Engineer: The target is the ATP-dependent Clp protease proteolytic subunit from Pseudonocardiaceae: MLRERVIMLRSEVDDAEANRITAQLLLLEQADPTADIHLYINSPGGLVTAGMAIFDTMRLIRPDVVTWAAGLAAGIAQVLLSEGARGKRYALPHAKIMMRQPTGPPHPDRIQLDLLDRTNREMTAIIAAQTGQPVERIAADSAAGTWFSATEALDYGLVDGIRDRLSRHSH

The starting binder is a nanobody, numbered sequentially along its chain: QVQLVESGGGLVRTGGSLRLSCAASGSLGGKTVSKWYRQAPGLQREWIATISSTGRVRYASSVEGRFTGSRENEETVYLYLNNLEPEDTAVYYCEVTSLSTIRDYWGQGTQVTVSS

Folding the sequences together gives this model.
């Protein structure tokens, strides 16, 4: 997989998974700073902070990161999918993509409520930039936990195309 | 058999404007999402714009503010190129995806050449 510049996000996004993926991104950049890197995503999401480490690393490195939804991309995994290089964000034909609002601890105190609110506004702004949708629509669809088929995600702006193989991406 | 045809390219001076068209020869079977790409010789194809089924447009940062996309209907979209620079010289391609059949259609491209 790494020989072909392919990284797999196959599980919940936790700190261990984020450390692995960020290390792989940095290793592949070091090996070739210009060739595309492919990130295949089949994930229910996970920790926002862990996902943001991956997100920031994708933006830090020089190669384009080509993203693929393969099975499921939900929550922070949807955010990683949609942060792929513009024009290079793909869904496999049967992929499901879910927008989901970040959640906080049960019974949060005043400070925790404020931090959750700031995180939610930040994620909403990111997804609005990724899709071109108004922030109000992103907020509503995220709060509802809205599911998208591959064609719905394409029309919404969560991805740029529907593709069935990696070898056809340059077509 | 439905074909996509891009048109409206040509030779213009720096600062000039062109309107590109992308038209299908027949029905694409429903709602579509249309995309514009360009490819200069020896370079990879570059995404420029996506036009949703409702006409909402997203742009690459390299062209935002200078290019405007629009949708006439499911079979026809436009790309208005303003304040053209020599770096915009490329063959411009339209890709249309039918949301009902998931079929992709590509045109043969239209050449845009921007002289100094």
């Amino acid at each position: 997989m790494l020989r072909e510049r392919v990284i797999m996000l196959r599980s919940e996004v936790d700190d261990a998974e984020a450390n692995r993926i960020t290390a792989q991104l940095l290793l592949l950049e070091q090996a070739d700073p210009t060739a595309d890197i492919h990130l295949y995503i089949n994930s229910p999401g996970g920790l926002v902070t862990a996902g943001m480490a991956i997100f920031d690393t994708m933006r830090l490195i020089r190669p384009d990161v080509v993203t693929w939804a393969a099975g499921l991309a939900a929550g922070i995994a949807q955010v990683l999918l949609s942060e792929g290089a513009r024009g290079k964000r793909y869904a496999l034909p049967h992929a499901k993509i879910m927008m989901r609002q970040p959640t906080g601890p049960p019974h949060p105190d005043r400070i925790q409520l404020d931090l959750l609110d700031r995180t939610n506004r930040e994620m909403t702004a990111i997804i609005a930039a990724q899709t071109g949708q108004p922030v109000e629509r992103i907020a509503a669809d995220s709060a509802a936990g809205t599911w998208f088929s591959a064609t719905e995600a394409l029309d919404y702006g969560l991805v740029d195309g529907i593709r069935d193989r990696l070898s056809r991406h340059s077509h | 058999q439905v074909q996509l045809v891009e048109s409206g390219g040509g030779l213009v001076r720096t600062g000039g404007s062109l309107r590109l068209s992308c038209a299908a020869s027949g029905s694409l079977g429903g709602k579509t999402v249309s995309k514009w790409y360009r490819q200069a010789p020896g370079l990879q194809r570059e995404w420029i714009a996506t036009i949703s089924s409702t006409g909402r447009v997203r742009y690459a940062s390299s062209v935002e503010g200078r290019f405007t996309g629009s949708r006439e209907n499911e079979e026809t979209v436009y790309l208005y190129l303003n304040n053209l620079e020599p770096e915009d010289t490329a063959v411009y391609y339209c890709e249309v995806t039918s949301l009902s059949t998931i079929r992709d259609y590509w045109g043969q491209g239209t050449q845009v050449t921007v002289s100094s």

Analyst: Every structure and outcome here is predicted, and none is measured.

Engineer: Say Arg56Lys goes into the binder's CDR2. Is the prediction a gain, a loss or no real change in binding?

Analyst: A loss, so the starting design remains the incumbent. Arg56 hydrogen-bonds to the backbone of target Thr131, Asp155 and Tyr156, whereas lysine holds no steady contact. Binder Lys35 also loses its packing against target Asp160. Arginine's broad guanidinium group can bridge several carbonyls, which lysine's single amine probably cannot match.

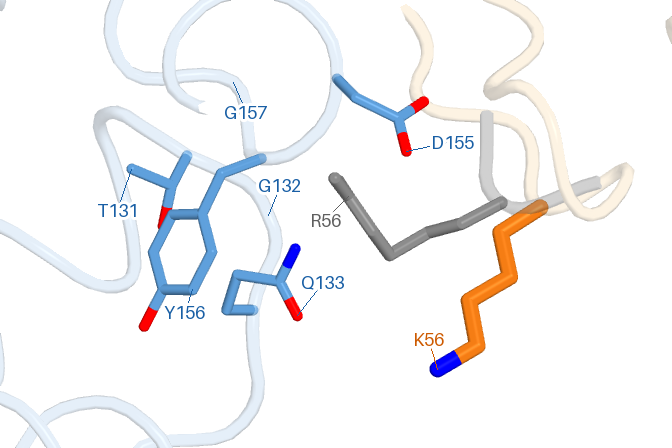
Arg56Lys near target Thr131, Asp155 and Tyr156, with the old side chain gray, the new one orange and target residues blue. Throughout, dashed lines are the polar contacts of just the one model drawn; the text follows the consensus of the predictions, so the two can differ.

Engineer: What's the predicted effect of Val33His/Arg56Ser/Leu99Lys on binding?

Analyst: Strongly negative. In the incumbent, Val33 in CDR1 and Leu99 in CDR3 rest on the target helix carrying Thr151, Leu154 and Asp155. This candidate makes both more polar and removes the arginine, and no reliable pose emerges. Any of these changes could be responsible.

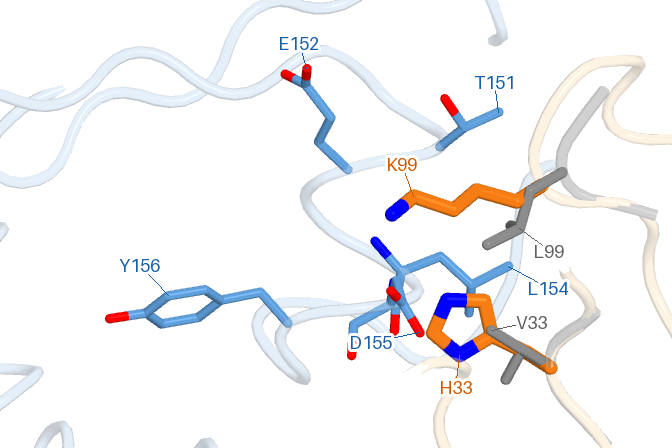
Val33His and Leu99Lys laid onto the incumbent's pose, near target Thr151, Leu154 and Asp155.

Engineer: Is the Ile102Trp candidate expected to bind more tightly or more loosely than the incumbent?

Analyst: Far more loosely. Ile102, in CDR3, lies against target Thr151 and Ile162, and with tryptophan the binder has no dependable placement. The large, rigid ring is probably too much for that space.

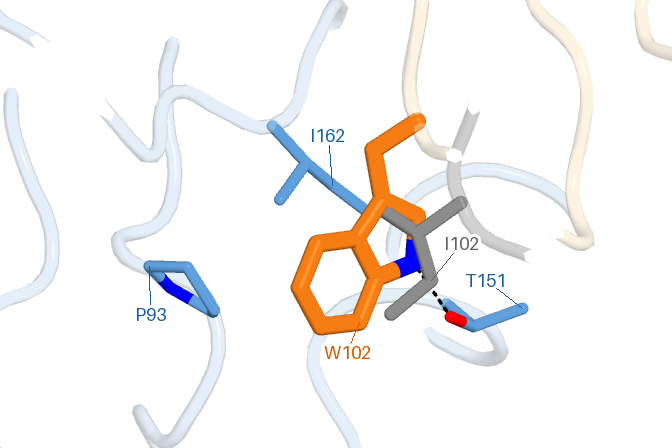
Ile102Trp near target Pro93, Thr151 and Ile162.

Engineer: Is the binder improved by Thr97Tyr/Asp104Glu, both in CDR3?

Analyst: It appears not; predicted binding worsens sharply. Thr97 sits against target Leu154, and Asp104 forms a salt bridge with target Arg163. The candidate yields no trustworthy pose. Both side chains grow, so crowding is plausible, though neither can be singled out.

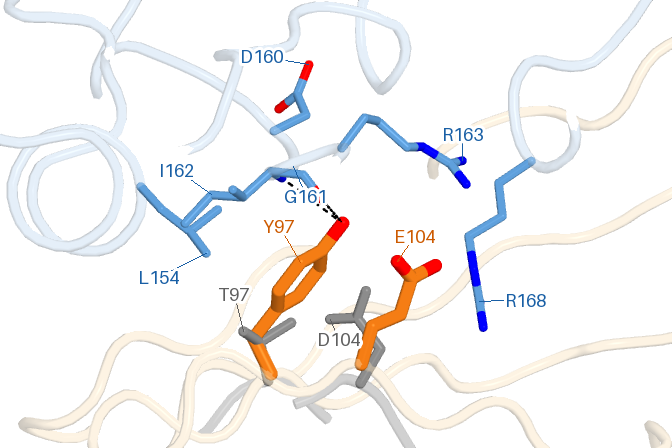
Thr97Tyr and Asp104Glu near target Leu154, Arg163 and Arg168.

Engineer: Does Val33Leu/Ser52Ala/Ser53Thr favour binding or disfavour it?

Analyst: It heavily disfavours it in the prediction. All three binder positions meet target Asp155: Val33 packs against it, Ser52 grazes it, and Ser53 hydrogen-bonds to it through both backbone and side chain. The changes look conservative, yet the complex no longer settles convincingly. The fit here may leave little room for extra carbon.

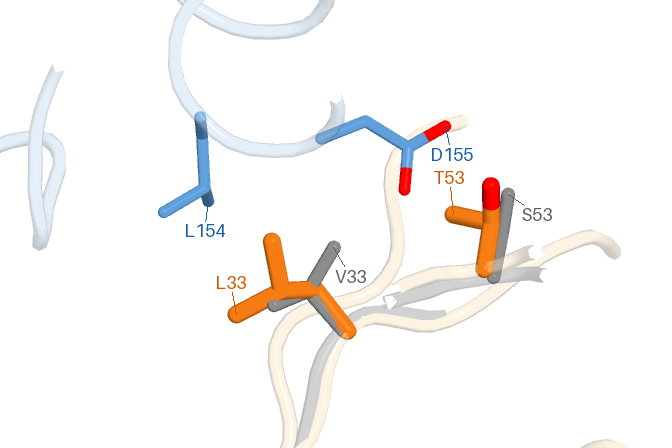
Val33Leu and Ser53Thr laid onto the incumbent's pose, beside target Leu154 and Asp155.

Engineer: Which way does predicted affinity move with Thr54Glu/Glu95Asp?

Analyst: Upward, and this candidate becomes the incumbent. Position 54, in CDR2, has no stable contact before or after. In CDR3, Glu95's salt bridge with target Arg163 disappears with the shorter aspartate. Elsewhere, framework Trp106 gains packing against target His171, and binder Lys35 is no longer close to the like-charged Arg163. Those shifts may help, but the contacts at the changed positions don't explain the gain.

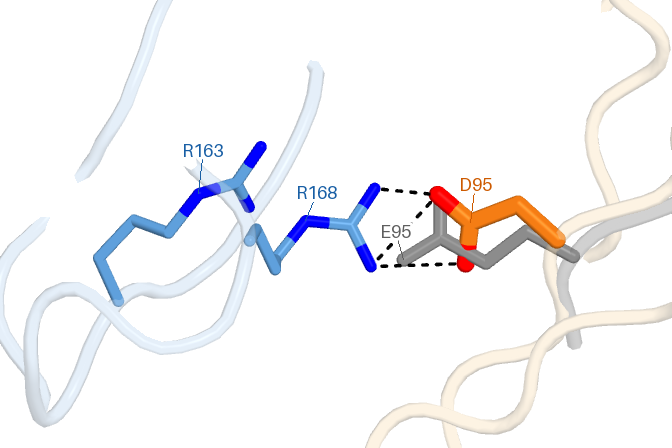
Glu95Asp near target Arg163 and Arg168.

Engineer: Say the new incumbent receives Ser52Gly/Asp104Val. Gain, loss or no real change?

Analyst: A large predicted loss. Glycine brushes target Asp155 much as serine does. Asp104, now paired with target Arg168, gives way to a valine that only skims target Ile162. The lost salt bridge is a likely cause, although glycine could also loosen CDR2.

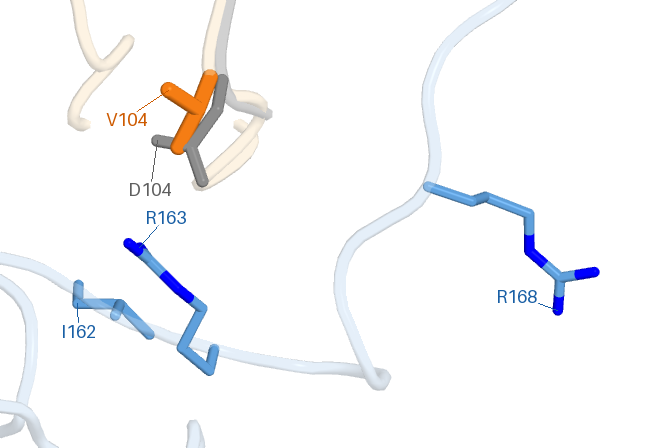
Asp104Val near target Ile162, Arg163 and Arg168.

Engineer: What's the computed effect of Thr97Ser/Leu99Val/Asp104Lys?

Analyst: Very negative. The binder adopts a different pose, in which Ser97 and Lys104 hydrogen-bond to target Gln101, and Val99 lies against target Glu136 and Ala140. The old CDR3 contacts with the target's Thr151, Leu154, Asp155 and Arg168 are gone. Trimming the packing residues while pointing a positive charge at arginines plausibly undermines the original site.

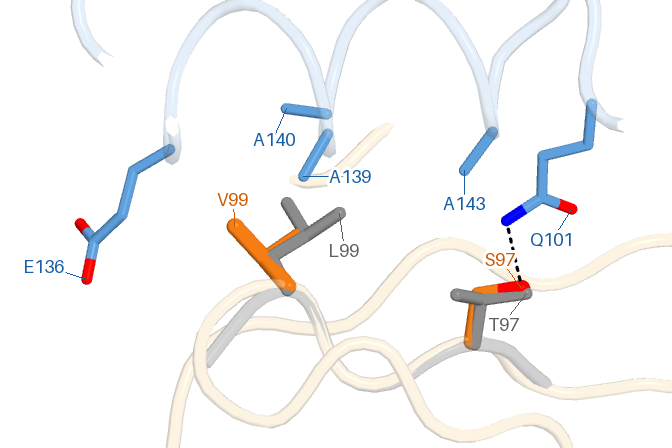
Leu99Val and Thr97Ser with the old binder laid onto the new pose, near target Gln101, Glu136 and Ala140.

Engineer: Should Leu28Ile/Lys35Leu/Ile102Ala bind more tightly or more loosely than the incumbent?

Analyst: More tightly, by prediction, and all three changes carry forward. Position 28, in CDR1, makes no lasting contact either way. Leu35, in the same loop, still packs against target Asp160 but lacks lysine's hydrogen bond to its backbone. Ala102 keeps target Ile162 and lets go of Thr151. Fewer contacts don't readily explain a gain, though shedding a partly buried positive charge might.

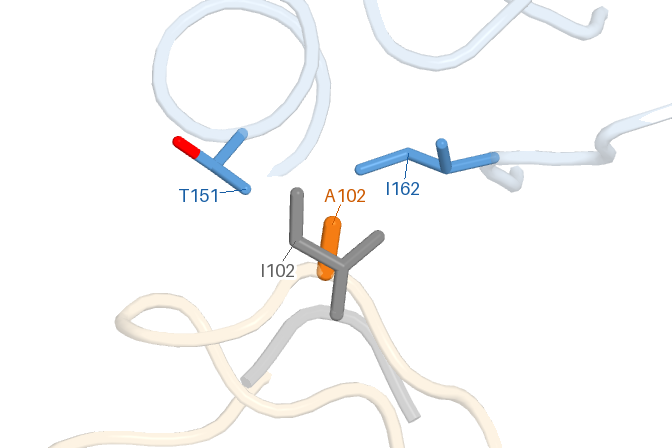
Ile102Ala beside target Thr151 and Ile162.

Engineer: Does Ala102Met improve the binder?

Analyst: It appears not; predicted binding is about the same, so alanine stays. Methionine touches target Pro93 and Thr151 as well as Ile162, to no evident benefit. Its flexible chain presumably adapts where tryptophan's ring cannot.

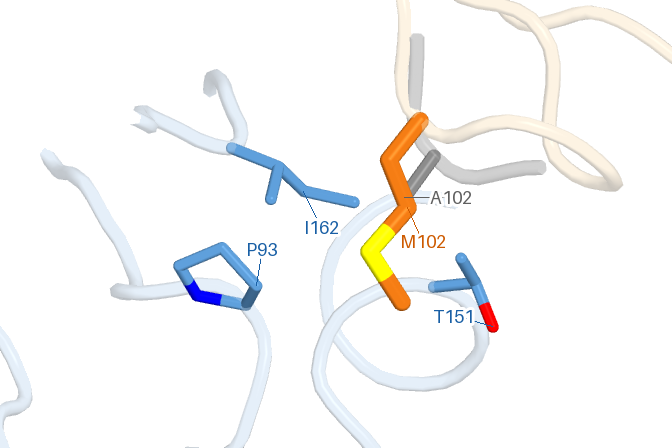
Ala102Met near target Pro93, Thr151 and Ile162.

Engineer: Does Leu35Lys/Ala102Ile favour binding or disfavour it?

Analyst: It disfavours predicted binding. These reversions restore the hydrogen bond to the backbone of target Asp160 and the packing against target Thr151. Since binder Ile28 is still present, the earlier gain seems to depend on Leu35, Ala102 or both.

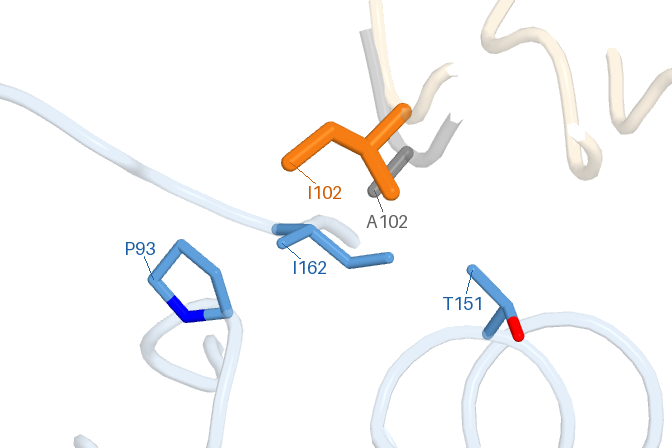
Ala102Ile near target Pro93, Thr151 and Ile162.

Engineer: Where does modelled affinity go with Val33Thr?

Analyst: Steeply downward. Valine packs against target Leu154 and Asp155, while threonine keeps Leu154 and hydrogen-bonds to Asp155. The pose shifts, and framework Tyr37 loses its packing and hydrogen bond with target Gly87. The two side chains are similar in shape, so this spot appears to need a nonpolar one.

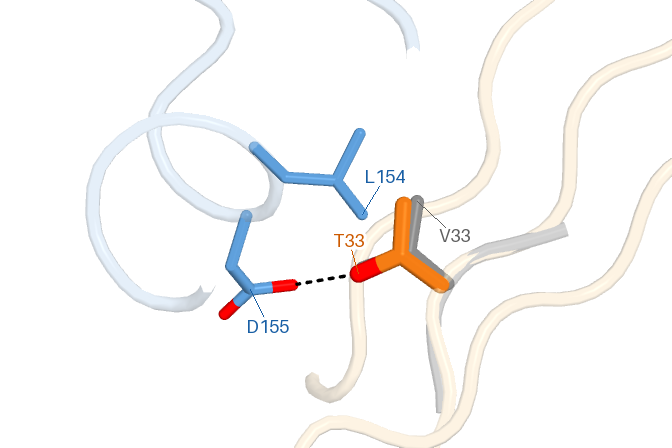
Val33Thr beside target Leu154 and Asp155.

Engineer: Say Arg58Gln goes into CDR2. Gain, loss or no real change?

Analyst: A predicted gain, giving a new incumbent. Arg58 hydrogen-bonds to the backbone of target Thr131, but sits close to the target's positively charged Arg86 and Arg89. Glutamine gives up Thr131, keeps the packing against target Gly132 and hydrogen-bonds to Arg86. Relief from charge repulsion is the likely reason.

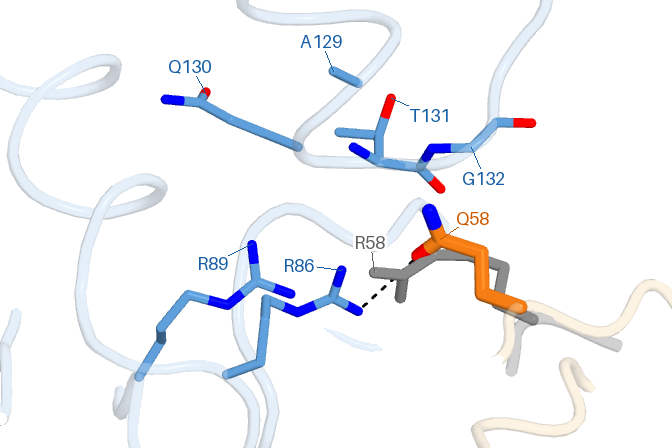
Arg58Gln near target Arg86, Arg89, Thr131 and Gly132.

Engineer: What effect is expected from Ser52Lys/Asp95Tyr/Ala102Leu?

Analyst: A strongly negative one. Lys52 reaches the backbone of target Thr131 and Tyr156, and binder Arg56 loses its hydrogen bonds to those same residues, which suggests competition. Asp95 does form a salt bridge with target Arg163 in this incumbent, whereas tyrosine only grazes that loop. Leu102 trades target Ile162 for Thr151, and framework Gln44 loses its bond to target Lys88. The causes can't be separated.

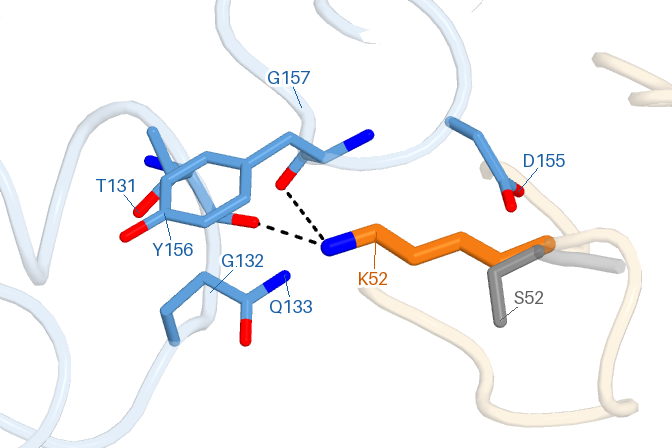
Ser52Lys near target Thr131, Asp155 and Tyr156.

Engineer: Is Gln58Met predicted to bind more tightly or more loosely than the incumbent?

Analyst: Neither; it comes out about level, and glutamine stays. Methionine replaces the hydrogen bond to target Arg86 with packing against Arg86 and Thr131, while still touching Gly132. That suggests losing the positive charge matters more than gaining that particular bond.

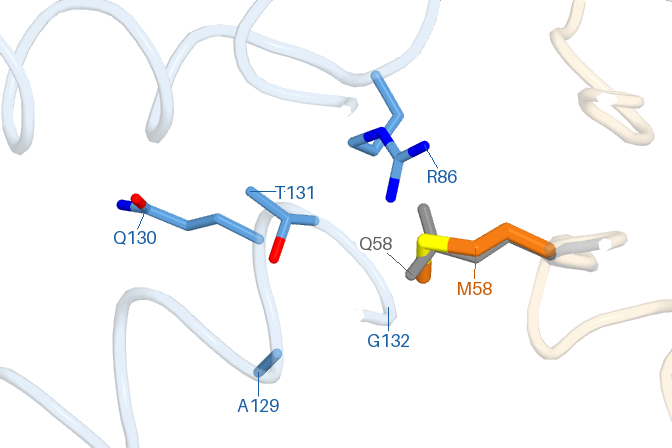
Gln58Met near target Arg86, Thr131 and Gly132.

Engineer: Is the binder improved by Thr50Glu?

Analyst: It appears not; predicted binding falls a long way. Thr50, in CDR2, only brushes target Arg86. Glutamate could in principle pair with that arginine, but no credible pose results. A longer, charged side chain may fit poorly here, with target Asp155 and Asp160 also nearby.

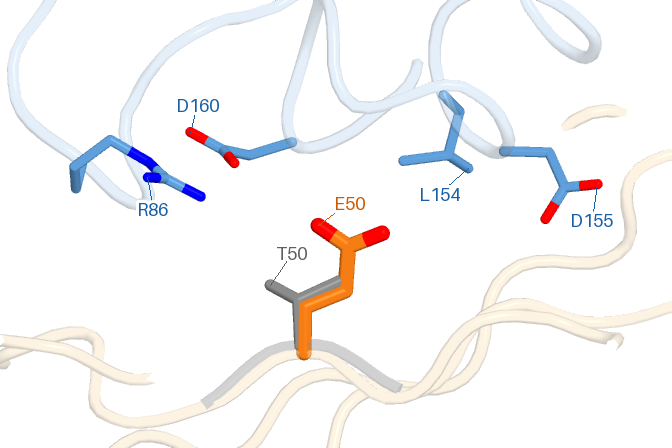
Thr50Glu laid onto the incumbent's pose, near target Arg86, Asp155 and Asp160.

Engineer: Which design comes out best overall?

Analyst: The one carrying Leu28Ile/Lys35Leu/Thr54Glu/Arg58Gln/Glu95Asp/Ile102Ala. It is predicted to bind far better than the start, with a confidently modelled interface. Its sequence is: QVQLVESGGGLVRTGGSLRLSCAASGSIGGKTVSLWYRQAPGLQREWIATISSEGRVQYASSVEGRFTGSRENEETVYLYLNNLEPEDTAVYYCDVTSLSTARDYWGQGTQVTVSS

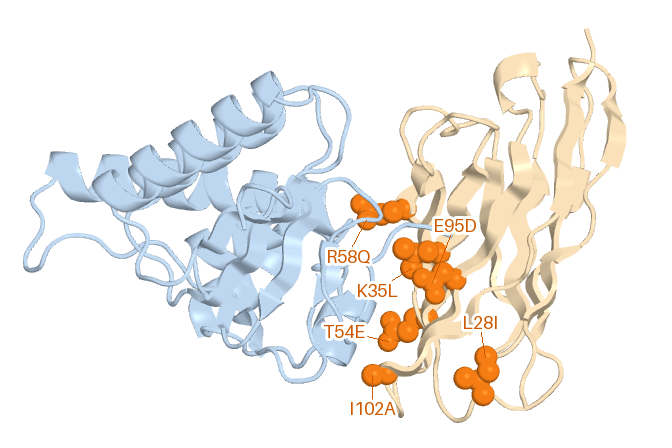
The whole final complex, with the target pale blue, the binder pale orange and side chains that differ from the start as orange spheres.

Engineer: What does this target want from a binder?

Analyst: The predictions favour a close, largely nonpolar fit on the target helix bearing Thr151, Leu154 and Asp155, supplied by binder Val33, Thr97 and Leu99, with Ser53 hydrogen-bonding to Asp155. They favour arginine at binder position 56, where it bridges target backbone groups. The evidence is clearest for Val33 and Arg56, since the others change only in combinations.

Around the target's arginines, they favour neutral or acidic partners: glutamine or methionine at 58 facing Arg86, and aspartates at 95 and 104 facing Arg163. Leu35 against target Asp160 and Ala102 against target Ile162 do well together, and methionine is tolerated at 102. The binder's framework completes the interface, with Tyr37 and Trp47 at target Gly87, Gln44 at Lys88, Arg45 at Tyr90 and Trp106 at His171.

The predictions argue against a positive charge at 58, a polar residue at 33, lysine at 56, glutamate at 50 and a bulky ring at 102. An added contact is not enough in itself, especially when it moves the binder or displaces an existing one.